# Residue replacements in a minibinder against a phage tail fiber assembly protein

The target, a phage tail fiber assembly protein from Gammaproteobacteria (possibly a single domain of it): MERIEVLSAAHPRHYAADPDSITLDVLFAHLPEQVQFAARKDDSEEHGRELYSRAVFGEFGDIEVITPSPPTETQQQARLNEELKQAATAMAPLKDADTLGIISDAERQRLTAWQRYRVTLYRLPQSDGWPTEVNWPEMPQ

The starting design, a minibinder of 94 residues: DVKEIFKAIYKAANFIFMIFMFLLRKLKKKKPSKEIDSLIEWLKDIRRNFYEDLLEVYFDGGDPKALEKVIKKYKSKIKKFKKKFEEVKKEVEQ

Backbone model:
């Protein structure tokens, strides 16, 4: 029976988006160079469970916590513009129905929800948390 | 603190595992055998189970009595392993 053999591992890091794993650069005996490997406490492979424990207990040094960079003004403005565009697209046929006098009660409620959503979006750049801590409104269904 | 205590215990145990693994690989290089391969796999099993037990106690709050039980369990397992290792080593060196 042949087990996968770990020759070395380095650079333990924890990505905040993946709370159940520790990622390492691992050199396996059967591979010619290091690969990224996500070790988990409940990994199906024994070498994964072992690497996780070794990393937790500090064999490879301190575990670096990697968080995403805060969003930029440019990124948040782009998201805002896209959501405003989606709102305009969703509202267009509802506005046409209203203008023609054939809007249903359910369609009118949807139009009102989109209008509230769009007003909230418009006000986001003036909020205290812009652009780093933005409370994005929930899109109407 | 609790994390530093567990790291210290891990390091002490890992040193023992590394010594036996080194000695087994040296012995295998000198005289390969299925018996030596079995010892290597047995040591790997002891090591993995110890680390998993240690990790469980650590995440469960690091209770000193639970830690003592884990240490006693693996000291016993290493004692049995060491006895068999010495028998095999003697046979190879004859």
């Amino acid at each position: 029976m042949e087990r996968i053999e770990v020759l070395s591992a380095a650079h333990p890091r924890h990505y905040a988006a993946d709370p159940d794993s520790i990622t390492l650069d691992v050199l396996f005996a059967h591979l010619p160079e290091q690969v990224q490997f996500a070790a988990r406490k409940d990994d199906s492979e024994e070498h994964g469970r072992e690497l996780y424990s070794r990393a937790v207990f500090g064999e490879f040094g301190d575990i670096e916590v990697i968080t995403p960079s805060p969003p930029t003004e440019t990124q948040q403005q782009a998201r805002l513009n896209e959501e405003l565009k989606q709102a305009a697209t969703a509202m267009a046929p509802l506005k046409d129905a209203d203008t023609l006098g054939i809007i249903s009660d359910a369609e009118r409620q949807r139009l009102t929800a989109w209008q509230r959503y769009r007003v909230t979006l418009y006000r986001l750049p003036q909020s205290d948390g812009w652009p780093t801590e933005v409370n994005w409104p929930e899109m109407p269904q | 603190d609790v994390k530093e205590i567990f790291k210290a215990i891990y390091k002490a145990a890992n040193f023992i595992f590394m010594i036996f693994m080194f000695l087994l690989r040296k012995l295998k290089k000198k005289k390969p055998s299925k018996e030596i391969d079995s010892l290597i796999e047995w040591l790997k099993d002891i090591r993995r189970n110890f680390y998993e037990d240690l990790l469980e106690v650590y995440f469960d709050g690091g209770d000193p009595k639970a830690l003592e039980k884990v240490i006693k369990k693996y000291k016993s397992k290493i004692k049995k392993f060491k006895k068999k290792f010495e028998e095999v080593k003697k046979e190879v060196e004859q």

The site centered on a helical stretch of the target from Glu46 to Phe57, with Arg3, Lys41 and Glu59 in loops nearby. The binder's first helix met target Arg54, Phe57 and Glu59. Its second helix offered charged side chains to target Arg3, Glu46, Arg49 and Glu50, and hydrophobic ones to target Tyr52, Val56 and Phe57. All structures and binding outcomes here were computed, and none has been measured.

Variant 1. L55H was predicted to be harmful. Binder Leu55, on the second helix, had nestled among target Lys41, Tyr52, Val56 and Phe57, whereas with histidine the binder could not be placed reliably. A polar ring probably suited this largely hydrophobic patch less well than leucine did.

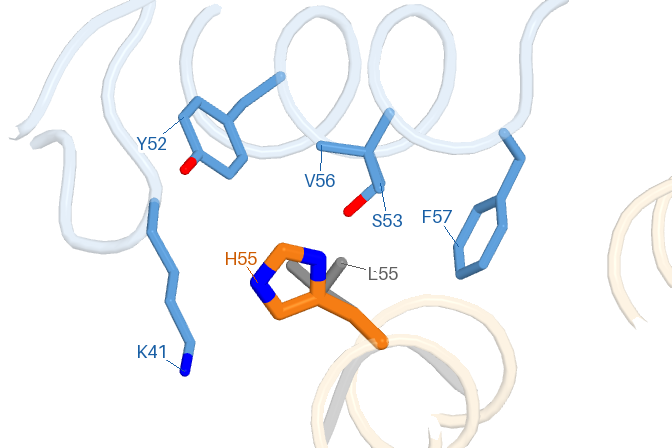
L55H beside target Lys41, Tyr52, Val56 and Phe57, with the old side chain in gray, the new one in orange and target residues in blue. Throughout, dashed lines are the polar contacts of just the one model drawn; the text follows the consensus of the predictions, so the two can differ.

Variant 2. With Y10M, computed binding went down. Binder Tyr10, on the first helix, had lain against target Arg54, Phe57 and Glu59 and formed a hydrogen bond to that glutamate. Methionine's side chain cannot donate such a bond, which may explain why no dependable arrangement of the complex emerged.

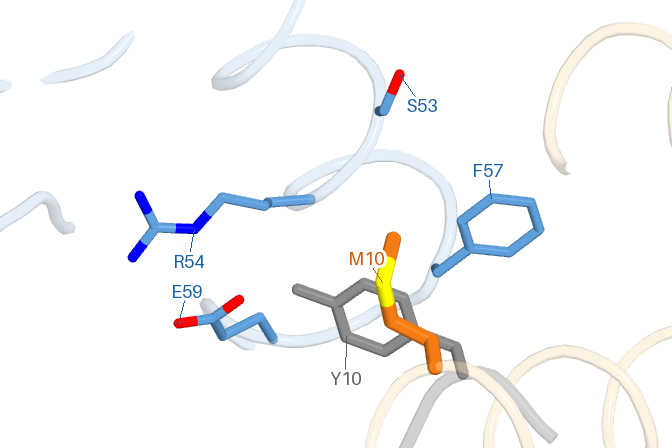
Y10M with target Ser53, Arg54, Phe57 and Glu59.

Variant 3. N49D came out ahead in the prediction and became the running best. Neither asparagine nor aspartate at this second-helix position kept a consistent contact with the target, so the contacts did not explain the gain.

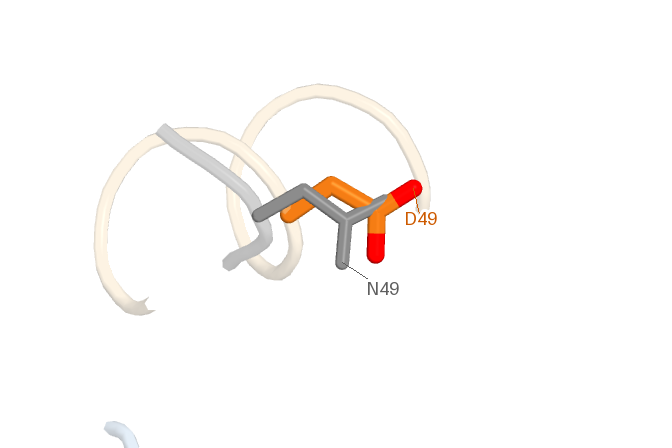
N49D, with no target residue near enough to be drawn.

Variant 4. Y10Q and N14H together left predicted affinity about the same and were not kept. Binder Gln10 retained the contact with target Phe57 and the hydrogen bond to Glu59 but lost Arg54. One turn along the helix, His14 formed a hydrogen bond to target Glu59, which Asn14 had only grazed, and binder Tyr51 gained a backbone hydrogen bond with target Ser53. These additions may have offset the loss of the tyrosine ring.

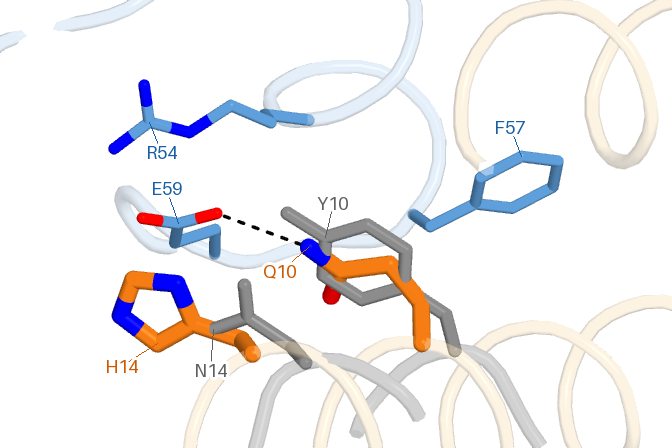
Y10Q and N14H with target Arg54, Phe57 and Glu59.

Variant 5. Predicted affinity fell steeply with L55D. In the running best, Leu55 touched target Lys41, Tyr52, Ser53, Val56 and Phe57, but with aspartate the binding geometry was uncertain. Burying a carboxylate means stripping away its water, a likely reason that it fared so poorly on this patch.

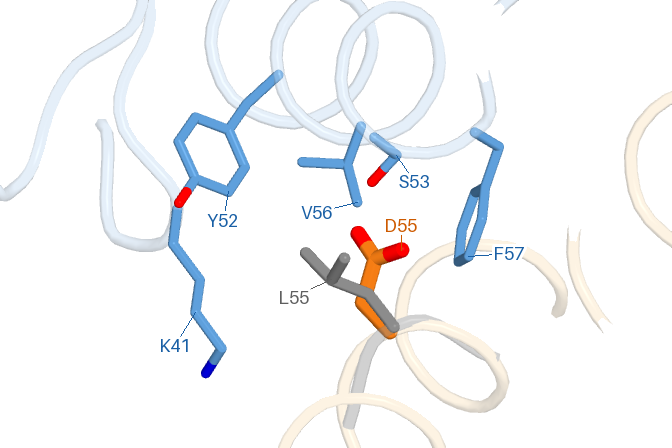
L55D, superimposed on the earlier design's pose, with target Lys41, Tyr52, Val56 and Phe57.

Variant 6. The pair E41K and R47L was predicted to be very harmful. On the second helix, Glu41 had formed a salt bridge with target Arg3, and Arg47 another with target Glu50. The variant gave no trustworthy model of the complex. Lysine would bring a like charge toward target Arg3, and leucine could not form a salt bridge, so either replacement or both could have been responsible.

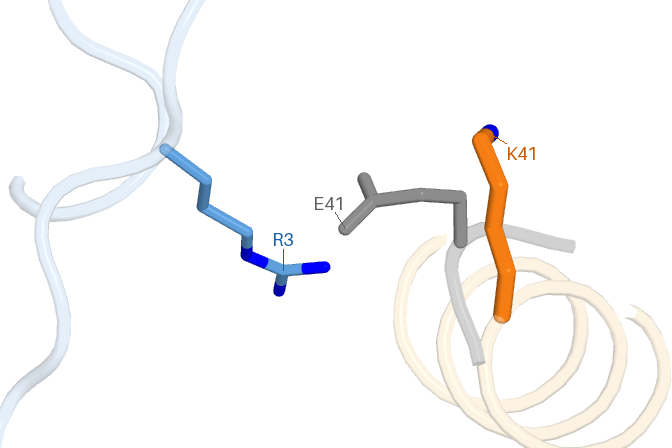
E41K with target Arg3.

Variant 7. With Y10S and K44F, computed binding went up greatly, and both entered the running best. Binder Ser10 gave up target Arg54 but still touched Phe57 and formed a hydrogen bond to Glu59. On the second helix, Phe44 rested on target Arg3 and Ile4, where Lys44 had reached only Arg3. The binder's lysines also shifted: Lys3 met target Phe57, Lys7 moved from Phe57 to Gly58, and Lys11 met Glu59. The new ring may have added hydrophobic burial while serine let the first helix settle differently, but their effects could not be separated.

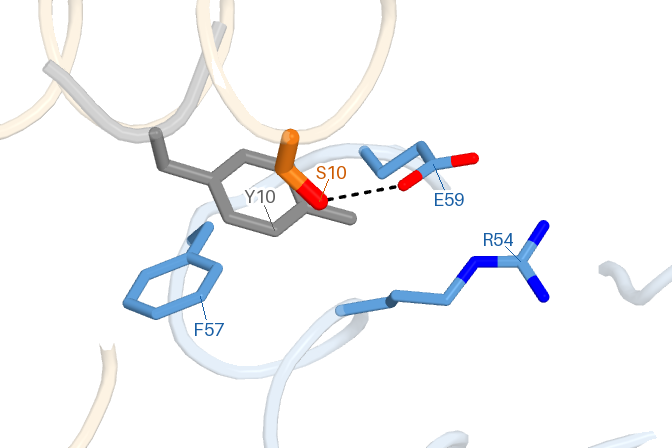
Y10S with target Arg54, Phe57 and Glu59.

Variant 8. F6M with F44R came out far behind in the prediction. Binder Met6, on the first helix, touched target Phe57 as Phe6 had. Binder Arg44 lost target Ile4 and gained a salbridge-forming partner in Glu5. Binder Ser10 also lost its hydrogen bond to target Glu59, although Asn14 gained one. The new polar contacts apparently could not compensate for the lost aromatic packing, though neither replacement could be blamed alone.

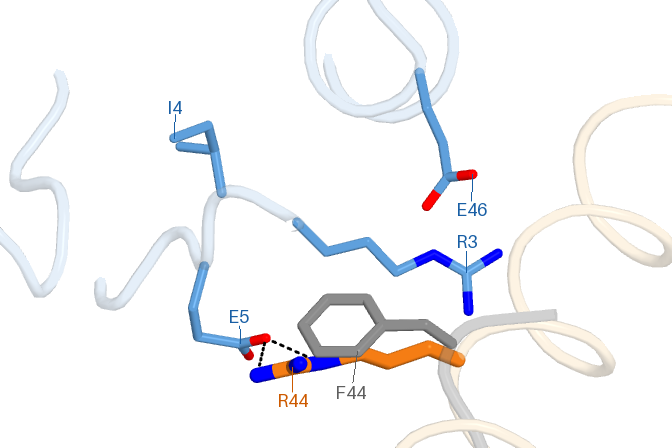
F44R with target Arg3, Ile4, Glu5 and Glu46.

Variant 9. Together, F44L and D45N were expected to reduce affinity. Binder Leu44 kept target Arg3 but no longer reached Ile4, and the salt bridge from neighboring Asp45 to target Arg3 became a hydrogen bond from Asn45. Binder Glu41 gained a backbone hydrogen bond with that arginine. The smaller hydrophobic surface, the missing charge or both probably outweighed it.

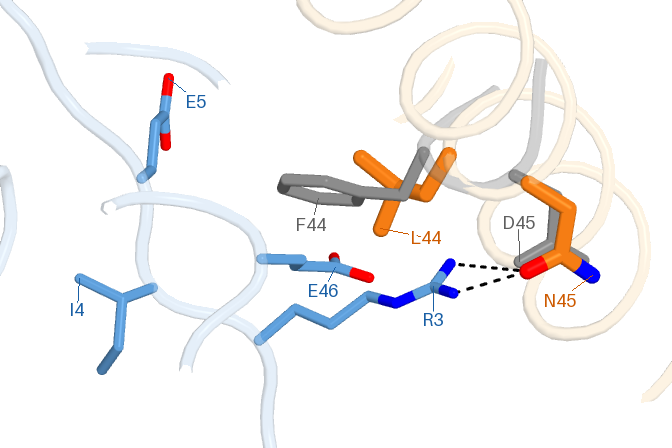
F44L and D45N with target Arg3, Ile4, Glu5 and Glu46.

Variant 10. Predicted affinity rose with E52D, which was carried forward. This second-helix residue kept its salt bridge to target Arg49 with a side chain one methylene shorter. Elsewhere, binder Lys7 regained target Phe57, Lys11 made a backbone hydrogen bond with target Glu59, and Phe17 met target Glu5, while Leu55 lost target Val56. The shorter link may have favored a somewhat different seating of the helices.

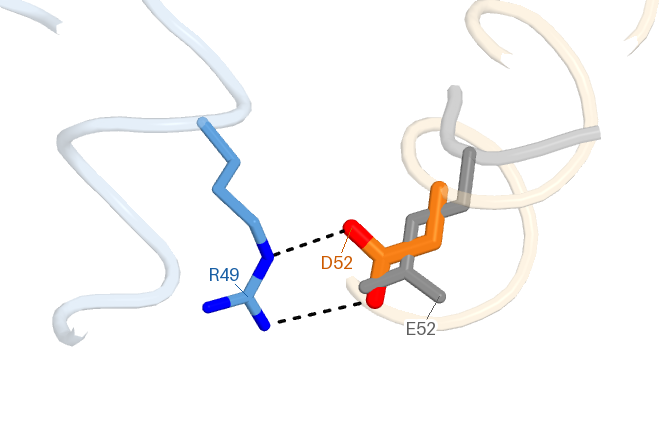
E52D with target Arg49.

Variant 11. Y51D sent computed binding sharply down. Binder Tyr51, on the second helix, had lain across target Glu50 and Arg54, and without it the prediction found no convincing placement. Aspartate removed a broad packing surface and would have put negative charge near target Glu50, both plausible costs.

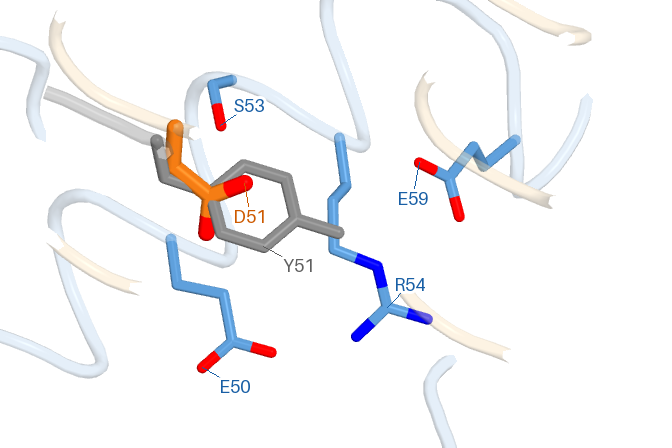
Y51D with target Glu50, Ser53, Arg54 and Glu59.

Variant 12. K11M and F59L were predicted to be helpful as a pair and joined the running best. On the first helix, Met11 stayed against target Glu59 without the backbone hydrogen bond seen for Lys11. On the second, Leu59 kept target Lys41 but lost Tyr52. Packing also disappeared between binder Phe17 and target Glu5, binder Glu41 and target Arg3, and binder Leu55 and target Phe57. These losses offered no explanation for the improvement.

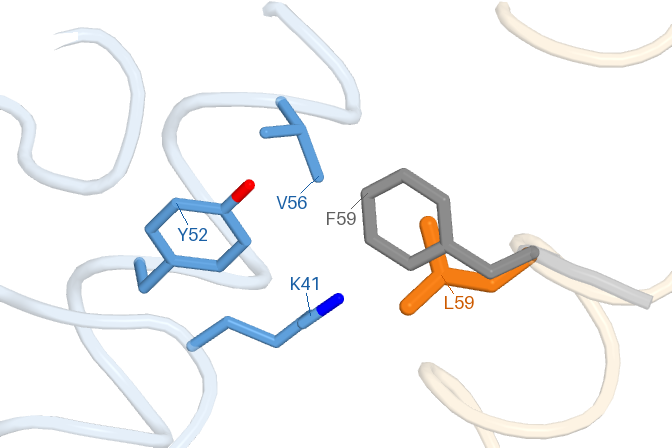
F59L with target Lys41, Tyr52 and Val56.

Variant 13. F6Y with R25K came out about level in the prediction, leaving the running best unchanged. Both first-helix replacements preserved the existing chemistry. Binder Tyr6 still presented an aromatic ring to target Phe57, and Lys25 formed a salt bridge with target Glu5 as Arg25 had.

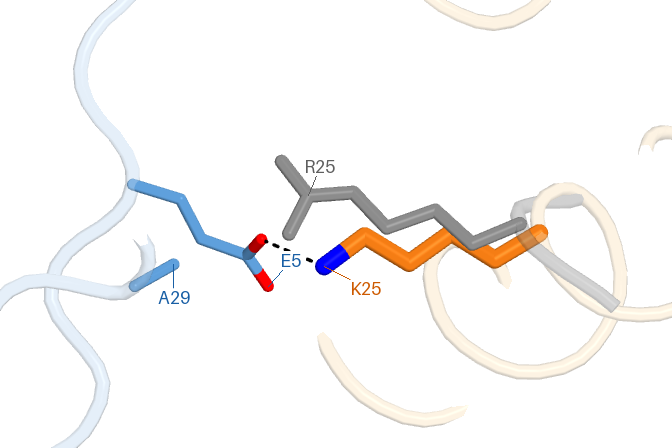
R25K with target Glu5 and Ala29.

Variant 14. E41N was predicted to be harmless but brought no clear gain, and it was not kept. The salt bridge from binder Glu41 to target Arg3 gave way to a backbone hydrogen bond between Asn41 and the same residue. A neutral polar contact therefore seemed sufficient here.

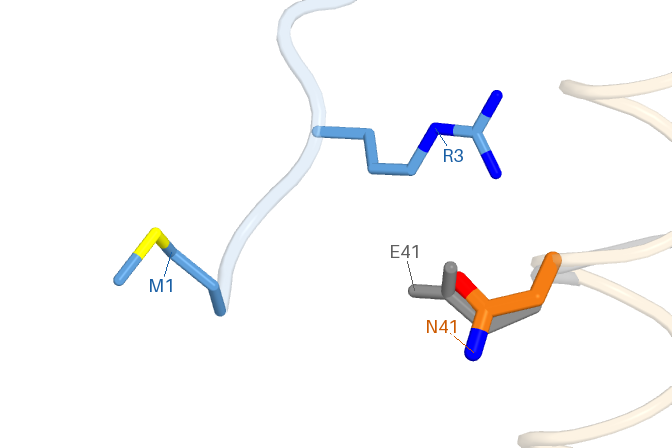
E41N with target Met1 and Arg3.

Variant 15. F44Y was expected to reduce affinity greatly. Binder Phe44 had rested on target Arg3, Ile4 and Glu5, with a backbone hydrogen bond to Arg3. Tyr44 kept only the packing against Arg3, although binder Leu55 regained target Phe57. Tyrosine differs by just a hydroxyl, which suggests that this spot lacked either room or a suitable partner for that group.

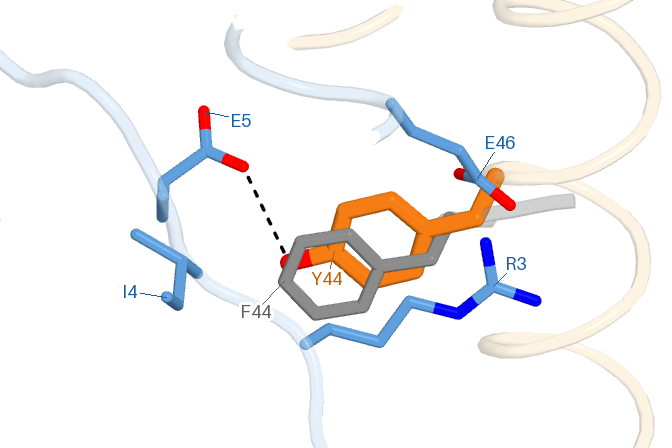
F44Y with target Arg3, Ile4, Glu5 and Glu46.

Variant 16. With E41N and R48A, computed binding held roughly steady, and neither was adopted. Binder Asn41 again traded the salt bridge with target Arg3 for a backbone hydrogen bond. On the second helix, Ala48 still touched target Glu46 and removed a positive charge from beside Arg3. Binder Asp52 gained packing against target Arg49, while Phe44 lost its backbone hydrogen bond. Reduced repulsion may have balanced the losses.

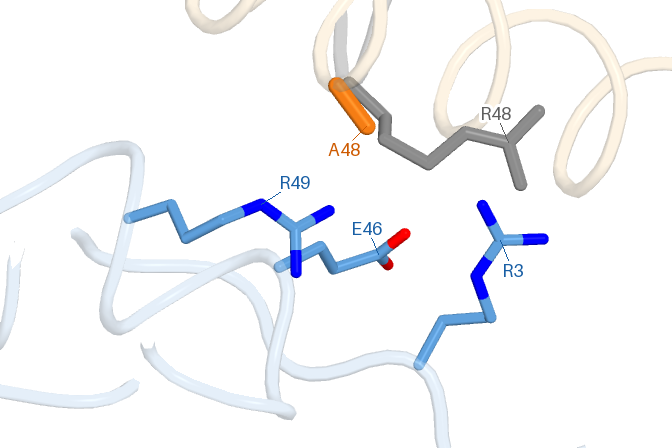
R48A with target Arg3, Glu46 and Arg49.

The overall best was variant 12, which carried Y10S, K11M, K44F, N49D, E52D and F59L. It came out far ahead of the starting design in the prediction, with a confidently modelled interface.

Its sequence: DVKEIFKAISMAANFIFMIFMFLLRKLKKKKPSKEIDSLIEWLFDIRRDFYDDLLEVYLDGGDPKALEKVIKKYKSKIKKFKKKFEEVKKEVEQ

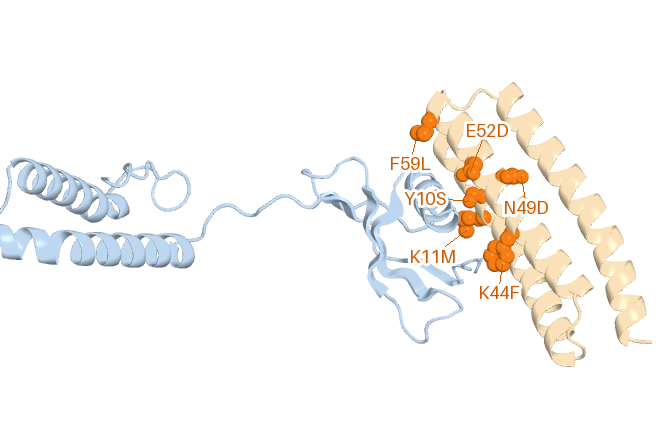
The whole final complex, with the target in pale blue, the binder in pale orange and side chains that differ from the start as orange spheres.

The predictions favored a binder with three packing anchors on its second helix: Phe44 against target Arg3, Ile4 and Glu5; Tyr51 across target Glu50 and Arg54; and Leu55 against target Tyr52 and Ser53. Single replacements at each lowered predicted affinity. Binder Phe6, Leu54 and Tyr58 surrounded target Phe57, and position 6 appeared to accept tyrosine as well, while the other two went untested.

Around these anchors, the favored designs had a hydrogen-bond donor at position 10 for target Glu59, and complementary charges: binder Asp45 for target Arg3, Arg47 for target Glu50, a basic residue at 25 for target Glu5, and aspartate in preference to glutamate at 52 for target Arg49. The evidence for positions 25, 45 and 47 came only from paired replacements, and charge seemed dispensable at 41 and 48.

The predictions argued against histidine or aspartate at binder position 55, aspartate at 51, methionine at 10, and lysine at 41 combined with leucine at 47. They also argued against giving up Phe44, even for a residue as similar as tyrosine.